# Antibody mutations against a Rhizobium I78 family peptidase inhibitor

The target was an I78 family peptidase inhibitor from Rhizobium.

Target sequence: MQCRYCFDNAAKGPCNADAAQRLIGRPKPTDVEAMRITNSKTVRQIEPGQIVTHDFREDRVTIETDPASGRVVGARCG

Starting antibody Fv, numbered sequentially along each chain: VH: EVQLVESGGGLVQPGGSLRLSCAASGFTFSTYGGHWVRQAPGKGLEWVASIIPRSGKIYYADSVKGRFTISADTSKNTAYLQMNSLRAEDTAVYYCARGLSTLFDQVYFDYWGQGTLVTVSS VL: DIQMTQSPSSLSASVGDRVTITCRASQSIGYLLAWYQQKPGKAPKLLIYSAFVLQSGVPSRFSGSRSGTDFTLTISSLQPEDFATYYCQQSDSSPLTFGQGTKVEIK

The two are predicted to dock like this:
């Protein structure tokens, strides 16, 4: 518990990797749904091939949705 | 509409070289990247190489590192596999494939070409 | 490297049978597994991605499941057109690796 002095007390996270993978195949979630499902503080919604920053953020989920089908084709924490 | 068409296969002697091409339509390699998967006669599938042009990331199977080079010409929407120092064990049908996701740690091959046969024999 | 071990190597079954094929990963891969069908002389066809998600156009008699590092492809009622070889593939890490394949023969 004591390393909690290094953190803000209201932070969500970290993003749950297994939960992020479970988004794959579902219709594109809202940001609120994605955050709740993955325990993430922020959401990055992308299209295939969209250039994104290579920073890793343990409290963010990145979700790739195929615009033709409206289905999530990739999802990961970071 | 998504199509991949491989070409350039043939018979070659051990130690020789071949260049395979994969022409794509219905999507762009600049967006999706390109992948090569091979299958020796009567055998299973073996991933060979991947290129993701936007990130510049290129991956090779250990069995081909130093001998094969994957590249893409995005202006022609074509991927290539340059194969040097060919060995008998490189004999296979070579498939070009697209990934369903462009996140490079979640590659599932949703479209495949018809394959092109490479035979390495004396 | 992650090894994918399929079983059985081959099987024979009758039309209407329930068929199961298993694939074991040598380490945790989460849900990052695909199943492919390949008929003789044809390219592989994606059936299932992310362990359980059916690709568009794939009949609902196909399903996938996961228990830890053990993955299962199920055909609930085998049809004559399901004669093929089936491969699993992990997409967790490079190098991408396939199982050795399972040949399904119709009796």
């Amino acid at each position: 518990m004591q390393c909690r002095y290094c953190f803000d007390n209201a932070a969500k996270g970290p993003c749950n990797a297994d939960a992020a993978q479970r988004l794959i195949g579902r219709p594109k979630p809202t940001d609120v749904e994605a955050m709740r499902i993955t325990n993430s503080k922020t959401v990055r919604q992308i299209e295939p091939g969209q250039i994104v920053t290579h920073d890793f953020r343990e409290d963010r989920v990145t979700i790739e949705t195929d615009p033709a089908s409206g289905r999530v084709v990739g999802a990961r924490c970071g | 509409e998504v199509q991949l068409v491989e070409s350039g296969g043939g018979l070659v002697q051990p130690g020789g070289s071949l260049r395979l091409s994969c022409a794509a339509s219905g999507f762009t390699f600049s967006t999706y990247g390109g992948h090569w998967v091979r299958q020796a006669p009567g055998k299973g599938l073996e991933w060979v190489a991947s290129i993701i042009p936007r990130s510049g990331k290129i991956y090779y199977a250990d069995s081909v590192k130093g001998r094969f080079t994957i590249s893409a010409d995005t202006s022609k929407n074509t991927a290539y596999l340059q194969m040097n120092s060919l060995r008998a064990e490189d004999t296979a049908v070579y498939y070009c494939a697209r990934g369903l996701s462009t996140l490079f740690d979640q590659v599932y091959f949703d479209y495949w070409g018809q394959g092109t046969l490479v035979t390495v024999s004396s | 490297d992650i090894q994918m071990t399929q079983s059985p190597s081959s099987l024979s079954a009758s039309v209407g049978d329930r068929v199961t094929i298993t694939c074991r990963a040598s380490q945790s891969i989460g849900y990052l597994l695909a199943w492919y069908q390949q008929k003789p002389g044809k390219a592989p066809k994606l059936l299932i991605y992310s362990a359980f998600v059916l690709q568009s156009g794939v009949p609902s008699r196909f399903s996938g499941s996961r228990s830890g590092t053990d993955f299962t492809l199920t055909i609930s009622s085998l049809q004559p057109e399901d004669f093929a070889t089936y491969y699993c593939q992990q997409s967790d890490s490079s190098p991408l690796t396939f199982g050795q394949g399972t040949k399904v023969e119709i009796k």

All structures and binding effects described here came from computation, not from experiment.

## Contacts across the VH and VL loops

The first variant combined VH Y32->R, VL L32->G and VL V53->I. In the starting design, VH Y32 lay against target P48, VL L32 against target Q21 and VL V53 against target G25. Predicted affinity decreased sharply, and no reliable complex could be modelled. Trading an aromatic ring for a charge and removing a leucine side chain may both have cost packing, but the mutations could not be judged separately.

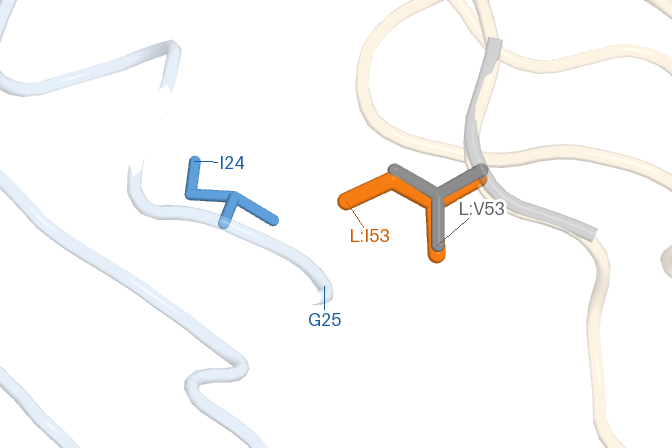
VL V53->I, overlaid on the parent's pose near target I24 and G25, with the old side chain gray, the new one orange and target residues blue. Only one of the repeated predictions is pictured each time, with dashes for its possible hydrogen bonds; some don't hold up in repeat predictions, and the text doesn't count them.

Variant 2 carried VH R54->H, T102->H and Q106->Y. R54, in CDR-H2, touched target I51. In CDR-H3, T102 packed against target P48 and G49 and hydrogen-bonded to E64 and the G49 backbone, while Q106 hydrogen-bonded to the target's A75 backbone. The result was a large decrease in predicted affinity, with no dependable binding pose. Such hydrogen bonds require precise geometry, which the bulkier rings probably could not reproduce.

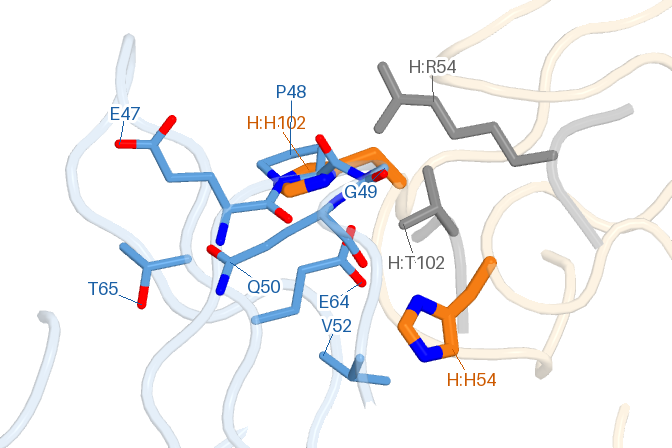
VH T102->H and R54->H, overlaid on the parent's pose near target P48, G49 and E64.

## CDR-H3 and the target's strands

Variant 3 made a single mutation, VH L100->Y, where the leucine rested on V73 in a target strand. Predicted affinity decreased steeply, and the antibody's placement became uncertain. Leucine against valine is a compact hydrophobic pairing, and the longer, more rigid tyrosine may not have fitted the space.

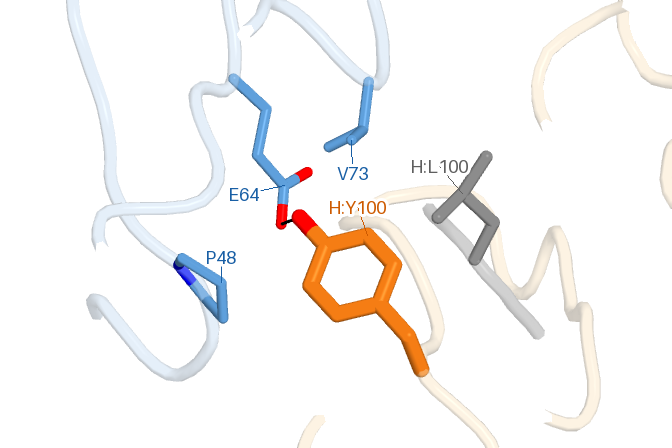
VH L100->Y, with target P48, E64 and V73.

VH L100->Y returned in variant 4, alongside VH R54->S and VL V53->R. The original residues touched target V73, I51 and G25, respectively. Predicted affinity again decreased greatly, without a credible complex. Since the tyrosine alone had been enough to do this, little could be learned about its companions.

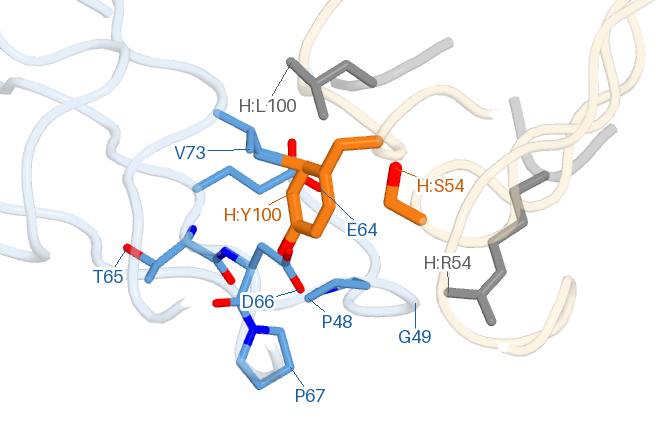
VH L100->Y and R54->S, with target residues including P48, G49, E64 and V73.

Variant 5 introduced VH S101->Y, T102->N and F104->W. S101 touched target V73 and, like T102, hydrogen-bonded to target E64, whereas F104 had no persistent contact. A large decrease in predicted affinity followed, and the pose shifted.

VH Y101 found no stable partner, and N102 moved to the target's V73 backbone and G74. VH W104 spread over target T62, G74, A75 and R76, and VH L103 left target G74 for V52. The VH Y32 contact with target P48 and the VH D105 salt bridge to target R76 both disappeared. The new aromatic packing apparently could not repay these losses and those at E64.

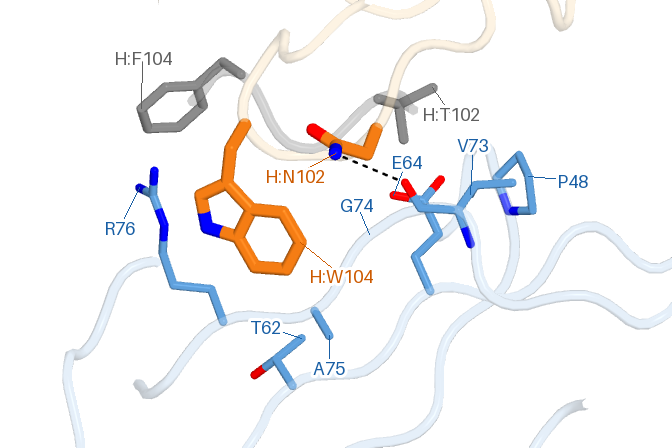
VH T102->N and F104->W, with target residues including T62, E64, V73, G74 and R76.

In variant 6, the mutations were VH S101->I, T102->I and L103->F, covering both hydroxyl partners of target E64 and the leucine on target G74. Predicted affinity decreased heavily, and no convincing pose emerged. Isoleucine side chains cannot hydrogen-bond, so the E64 carboxylate may have been left without its partners. The phenylalanine's own effect could not be distinguished.

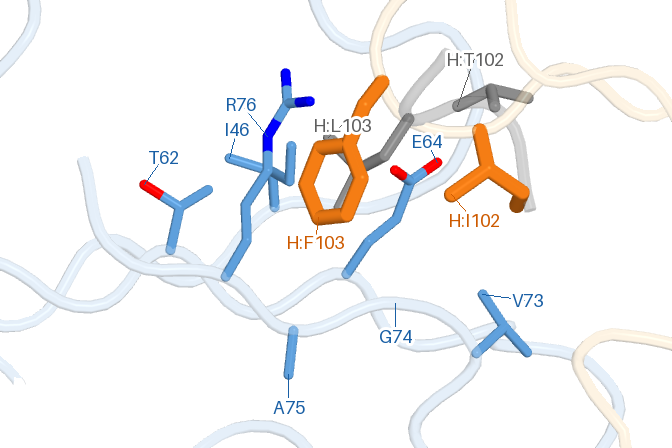
VH L103->F and T102->I, with target residues including I46, T62, E64 and G74.

## CDR-H3 and the region around CDR-L2

Variant 7 joined VH F104->Y with VL S50->D and V53->F. F104 had no lasting target contact, while S50 and V53 sat against I24 and G25 in a target loop. The combination greatly decreased predicted affinity and left the binding mode unresolved. A charge beside a hydrophobic isoleucine, or a large ring against the glycine, could have been responsible.

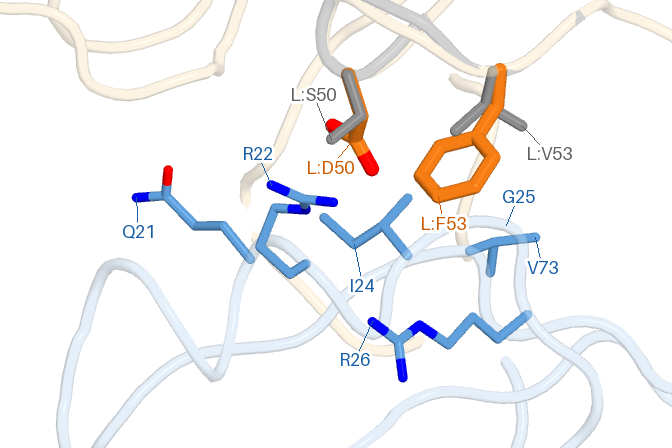
VL V53->F and S50->D, overlaid on the parent's pose near target Q21, I24 and G25.

Variant 8 comprised VH L100->Y, VH D105->N and VL Y49->F. L100 contacted target V73, D105 formed the salt bridge with target R76, and the framework residue Y49 leaned on target I24. Predicted affinity decreased sharply, with no trustworthy pose. Neutral asparagine cannot form a salt bridge, but the tyrosine at VH 100 could have accounted for the result by itself.

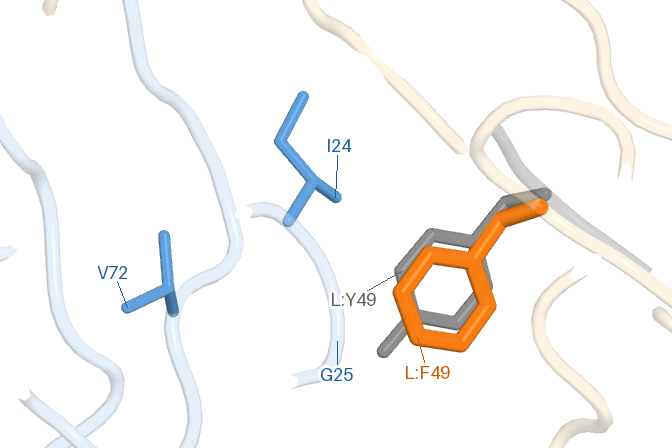
VL Y49->F, with target I24, G25 and V72.

Variant 9 changed only VH S101->N, replacing the serine that hydrogen-bonded to target E64 and touched V73. Although the side chain stayed polar, predicted affinity decreased by a wide margin. N101 still packed against V73, but bonded to its backbone instead of to E64. Contacts also vanished between VH R54 and target I51, VH T102 and target G49, and VL Y31 and target D18. Polarity alone seemed insufficient here: the short hydroxyl side chain probably had the reach needed to meet E64.

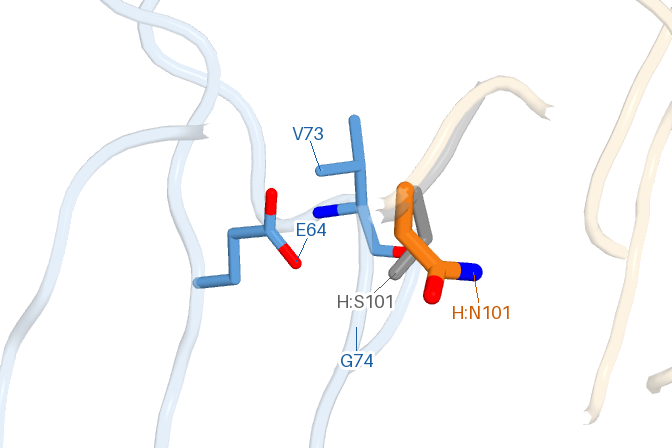
VH S101->N, with target E64, V73 and G74.

Variant 10 was VL S50->T, at the CDR-L2 serine lying against target I24. Predicted affinity increased, and this variant became the parent. T50 kept the I24 contact, so the list of partners did not explain the gain. Threonine retains a hydroxyl and adds a methyl group, which may have fitted more snugly against the isoleucine.

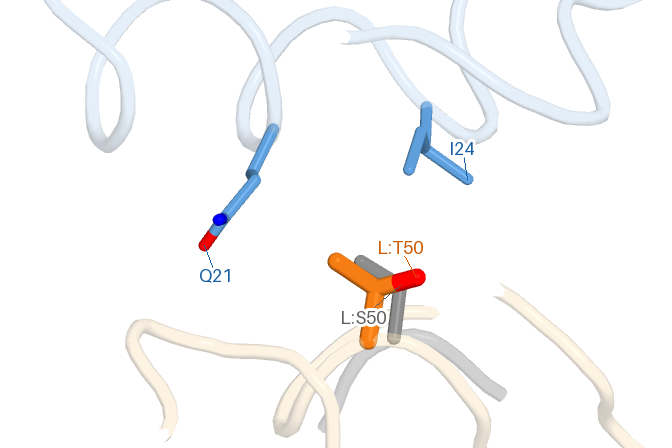
VL S50->T, with target Q21 and I24.

Variant 11 added VL V53->T to this parent, at the valine covering target G25. The decrease in predicted affinity was large. T53 still touched G25, but VL Y31 lost its packing on target Q21, VL F52 lost target R22, and VH T31 lost target P48. Threonine is shaped much like valine, with a hydroxyl replacing a methyl, so this spot may have needed a nonpolar surface. Earlier variants with isoleucine, arginine or phenylalanine here had also fared poorly, though always with other mutations present.

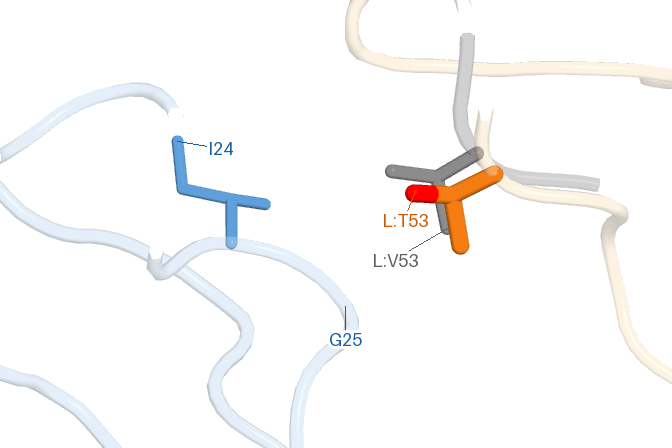
VL V53->T, with target I24 and G25.

## CDR-H2, CDR-H1 and CDR-L1

Variant 12 tested VH S55->G, at a CDR-H2 serine with no consistent target contact. Predicted affinity was essentially unchanged, and the parent was retained. The glycine made no regular contact either, suggesting that this side chain contributed little.

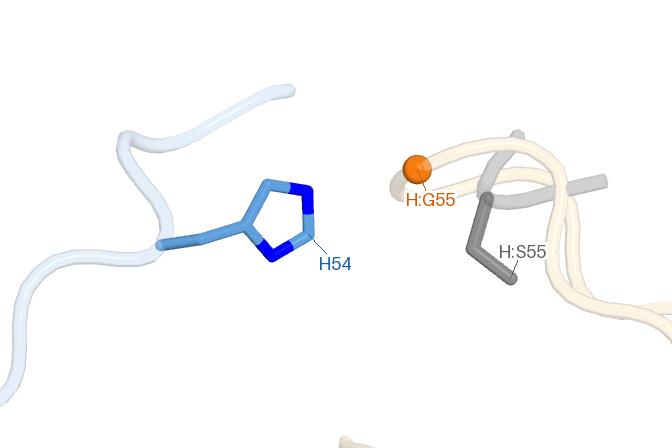
VH S55->G, with target H54.

Variant 13 brought together VH Y32->W, L100->P and D105->N, altering the partners of target P48, V73 and R76, respectively. Predicted affinity decreased severely, and the complex could not be placed with confidence. Tryptophan adds bulk, proline constrains the backbone and asparagine removes the charge facing R76. Any of these might have disturbed the fit.

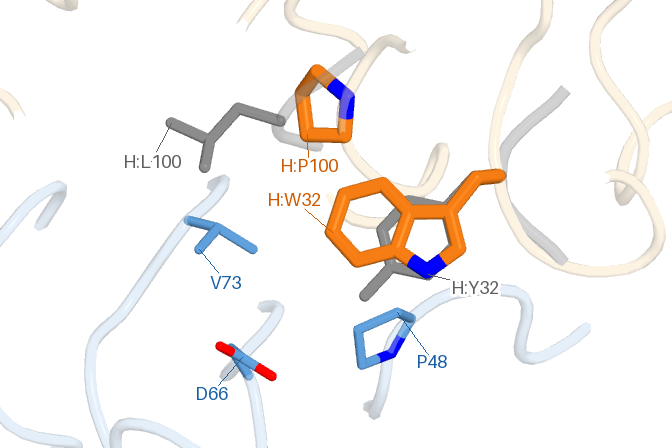
VH Y32->W and L100->P, overlaid on the parent's pose near target P48, D66 and V73.

In variant 14, VL G30->S gave a side chain to a CDR-L1 glycine that only grazed D18 and Q21 in a target helix. This small addition produced a large decrease in predicted affinity, with no reliable pose. Such faint contacts did not explain the result. There may have been no room for a side chain, or the loop may have needed a backbone shape that glycine adopts most easily.

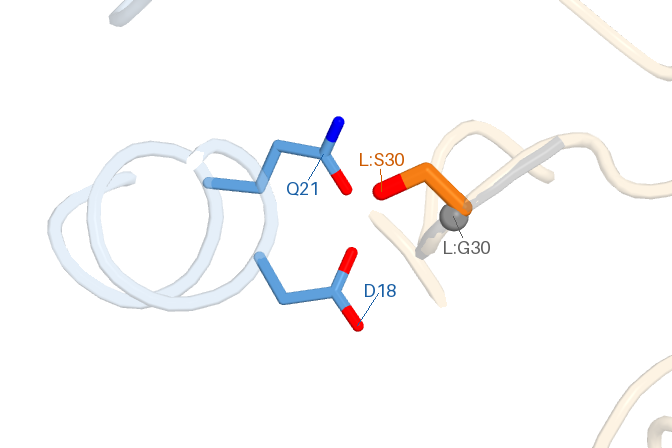
VL G30->S, overlaid on the parent's pose near target D18 and Q21.

Variant 15 combined VH T31->V, VH Y32->L and VL I29->V. Both VH residues rested against target P48, while I29 just brushed target Q21. Predicted affinity decreased greatly, and the pose was again uncertain. Aromatic rings pack well against proline, making the loss of Y32 a plausible cause, although it was not isolated here.

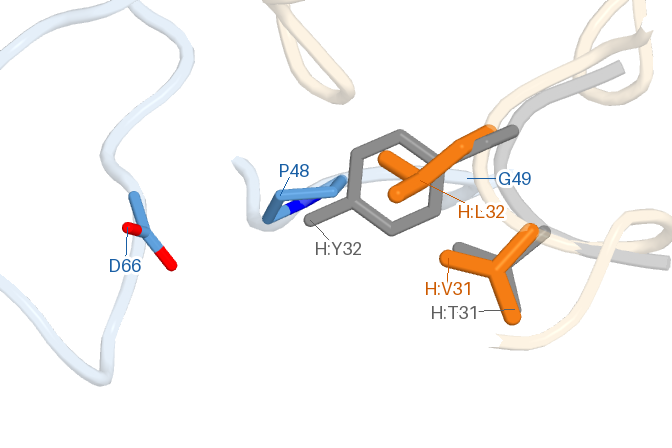
VH T31->V and Y32->L, overlaid on the parent's pose near target P48, G49 and D66.

## The VH loops around target E64 and P48

Variant 16 carried VH S55->G, G99->A and L103->F. Neither S55 nor G99 was in steady contact with the target, while L103 touched target G74 and R76 in the parent. Together, the mutations increased predicted affinity, and all were carried forward in the new parent.

VH F103 covered a broader patch of the target's strands: I46, T62, E64, G74, A75 and R76. VH G55 lightly touched target H54, and VH A99 had no steady partner. VH R54 exchanged its packing on target G49 for a salt bridge with E64. VH T102 lost its hydrogen bond to the G49 backbone but gained packing on E64, and VH T31 reached G49.

The broad phenyl ring was a plausible source of the gain, especially as S55->G alone had changed little, but it was never separated from G99->A. Its presence in variant 6 suggested that it could not compensate for losing the neighboring hydroxyls.

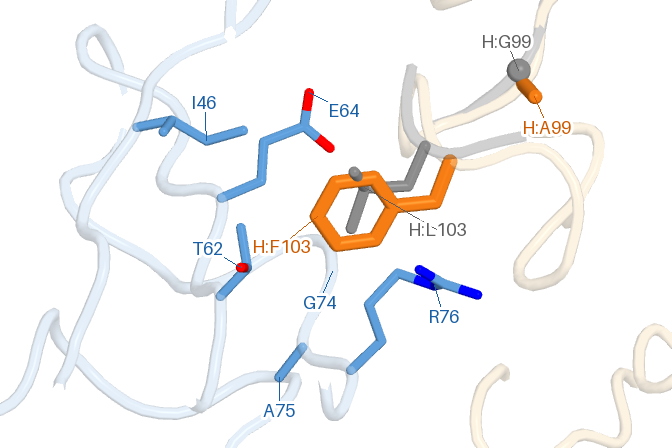
VH L103->F and G99->A, with target I46, T62, E64, G74, A75 and R76.

Variant 17 applied VH Y32->S to this parent, removing the ring that lay against target P48. Predicted affinity decreased sharply. S32 made no lasting contact, VH T31 lost target P48 and G49, and VH S101 lost its packing on target V73. The tyrosine probably both covered the proline and steadied nearby contacts, consistent with the poor results of the earlier combinations that replaced it.

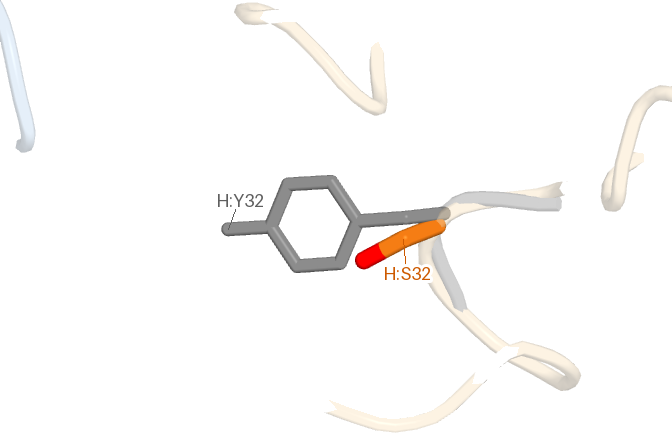
VH Y32->S, with the parent overlaid on the variant's pose and no target residue close enough to be drawn.

## The complete interface

The best design was variant 16, carrying VL S50->T and VH S55->G, G99->A and L103->F. Its predicted affinity showed a large increase over the starting design, and its interface was modelled with confidence.

Final sequence: VH: EVQLVESGGGLVQPGGSLRLSCAASGFTFSTYGGHWVRQAPGKGLEWVASIIPRGGKIYYADSVKGRFTISADTSKNTAYLQMNSLRAEDTAVYYCARALSTFFDQVYFDYWGQGTLVTVSS VL: DIQMTQSPSSLSASVGDRVTITCRASQSIGYLLAWYQQKPGKAPKLLIYTAFVLQSGVPSRFSGSRSGTDFTLTISSLQPEDFATYYCQQSDSSPLTFGQGTKVEIK

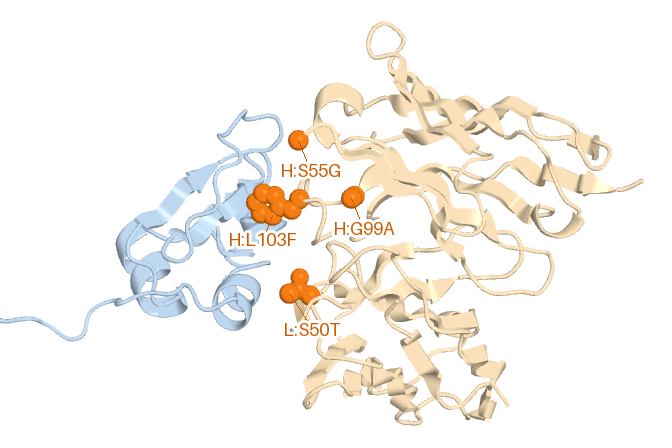
The final complex, with the target pale blue, the antibody pale orange and the side chains that differ from the start shown as orange spheres.

On the target's strands, the predictions favored small hydroxyl side chains at VH S101 and T102 to engage target E64, with a compact hydrophobic leucine at VH 100 against target V73. The best design added a broad aromatic contact at VH F103 and a salt bridge from VH R54 to E64. It also kept VH D105 opposite target R76 and VH Q106 on the target's A75 backbone, though neither was tested alone. At target P48, the favored partner was the tyrosine at VH 32.

Around the target's helix and adjoining loop, the predictions favored glycine at VL 30, threonine at VL 50 against target I24, and nonpolar valine at VL 53 against target G25. VL Y31, L32, Y49 and F52 supplied the surrounding packing, and VL R66 paired with target D18.

The clearest changes to avoid were tyrosine at VH 100, asparagine at VH 101, serine at VH 32 or VL 30, and threonine at VL 53. Overall, the predictions favored modest additions to packing that preserved the hydrogen bonds to target E64.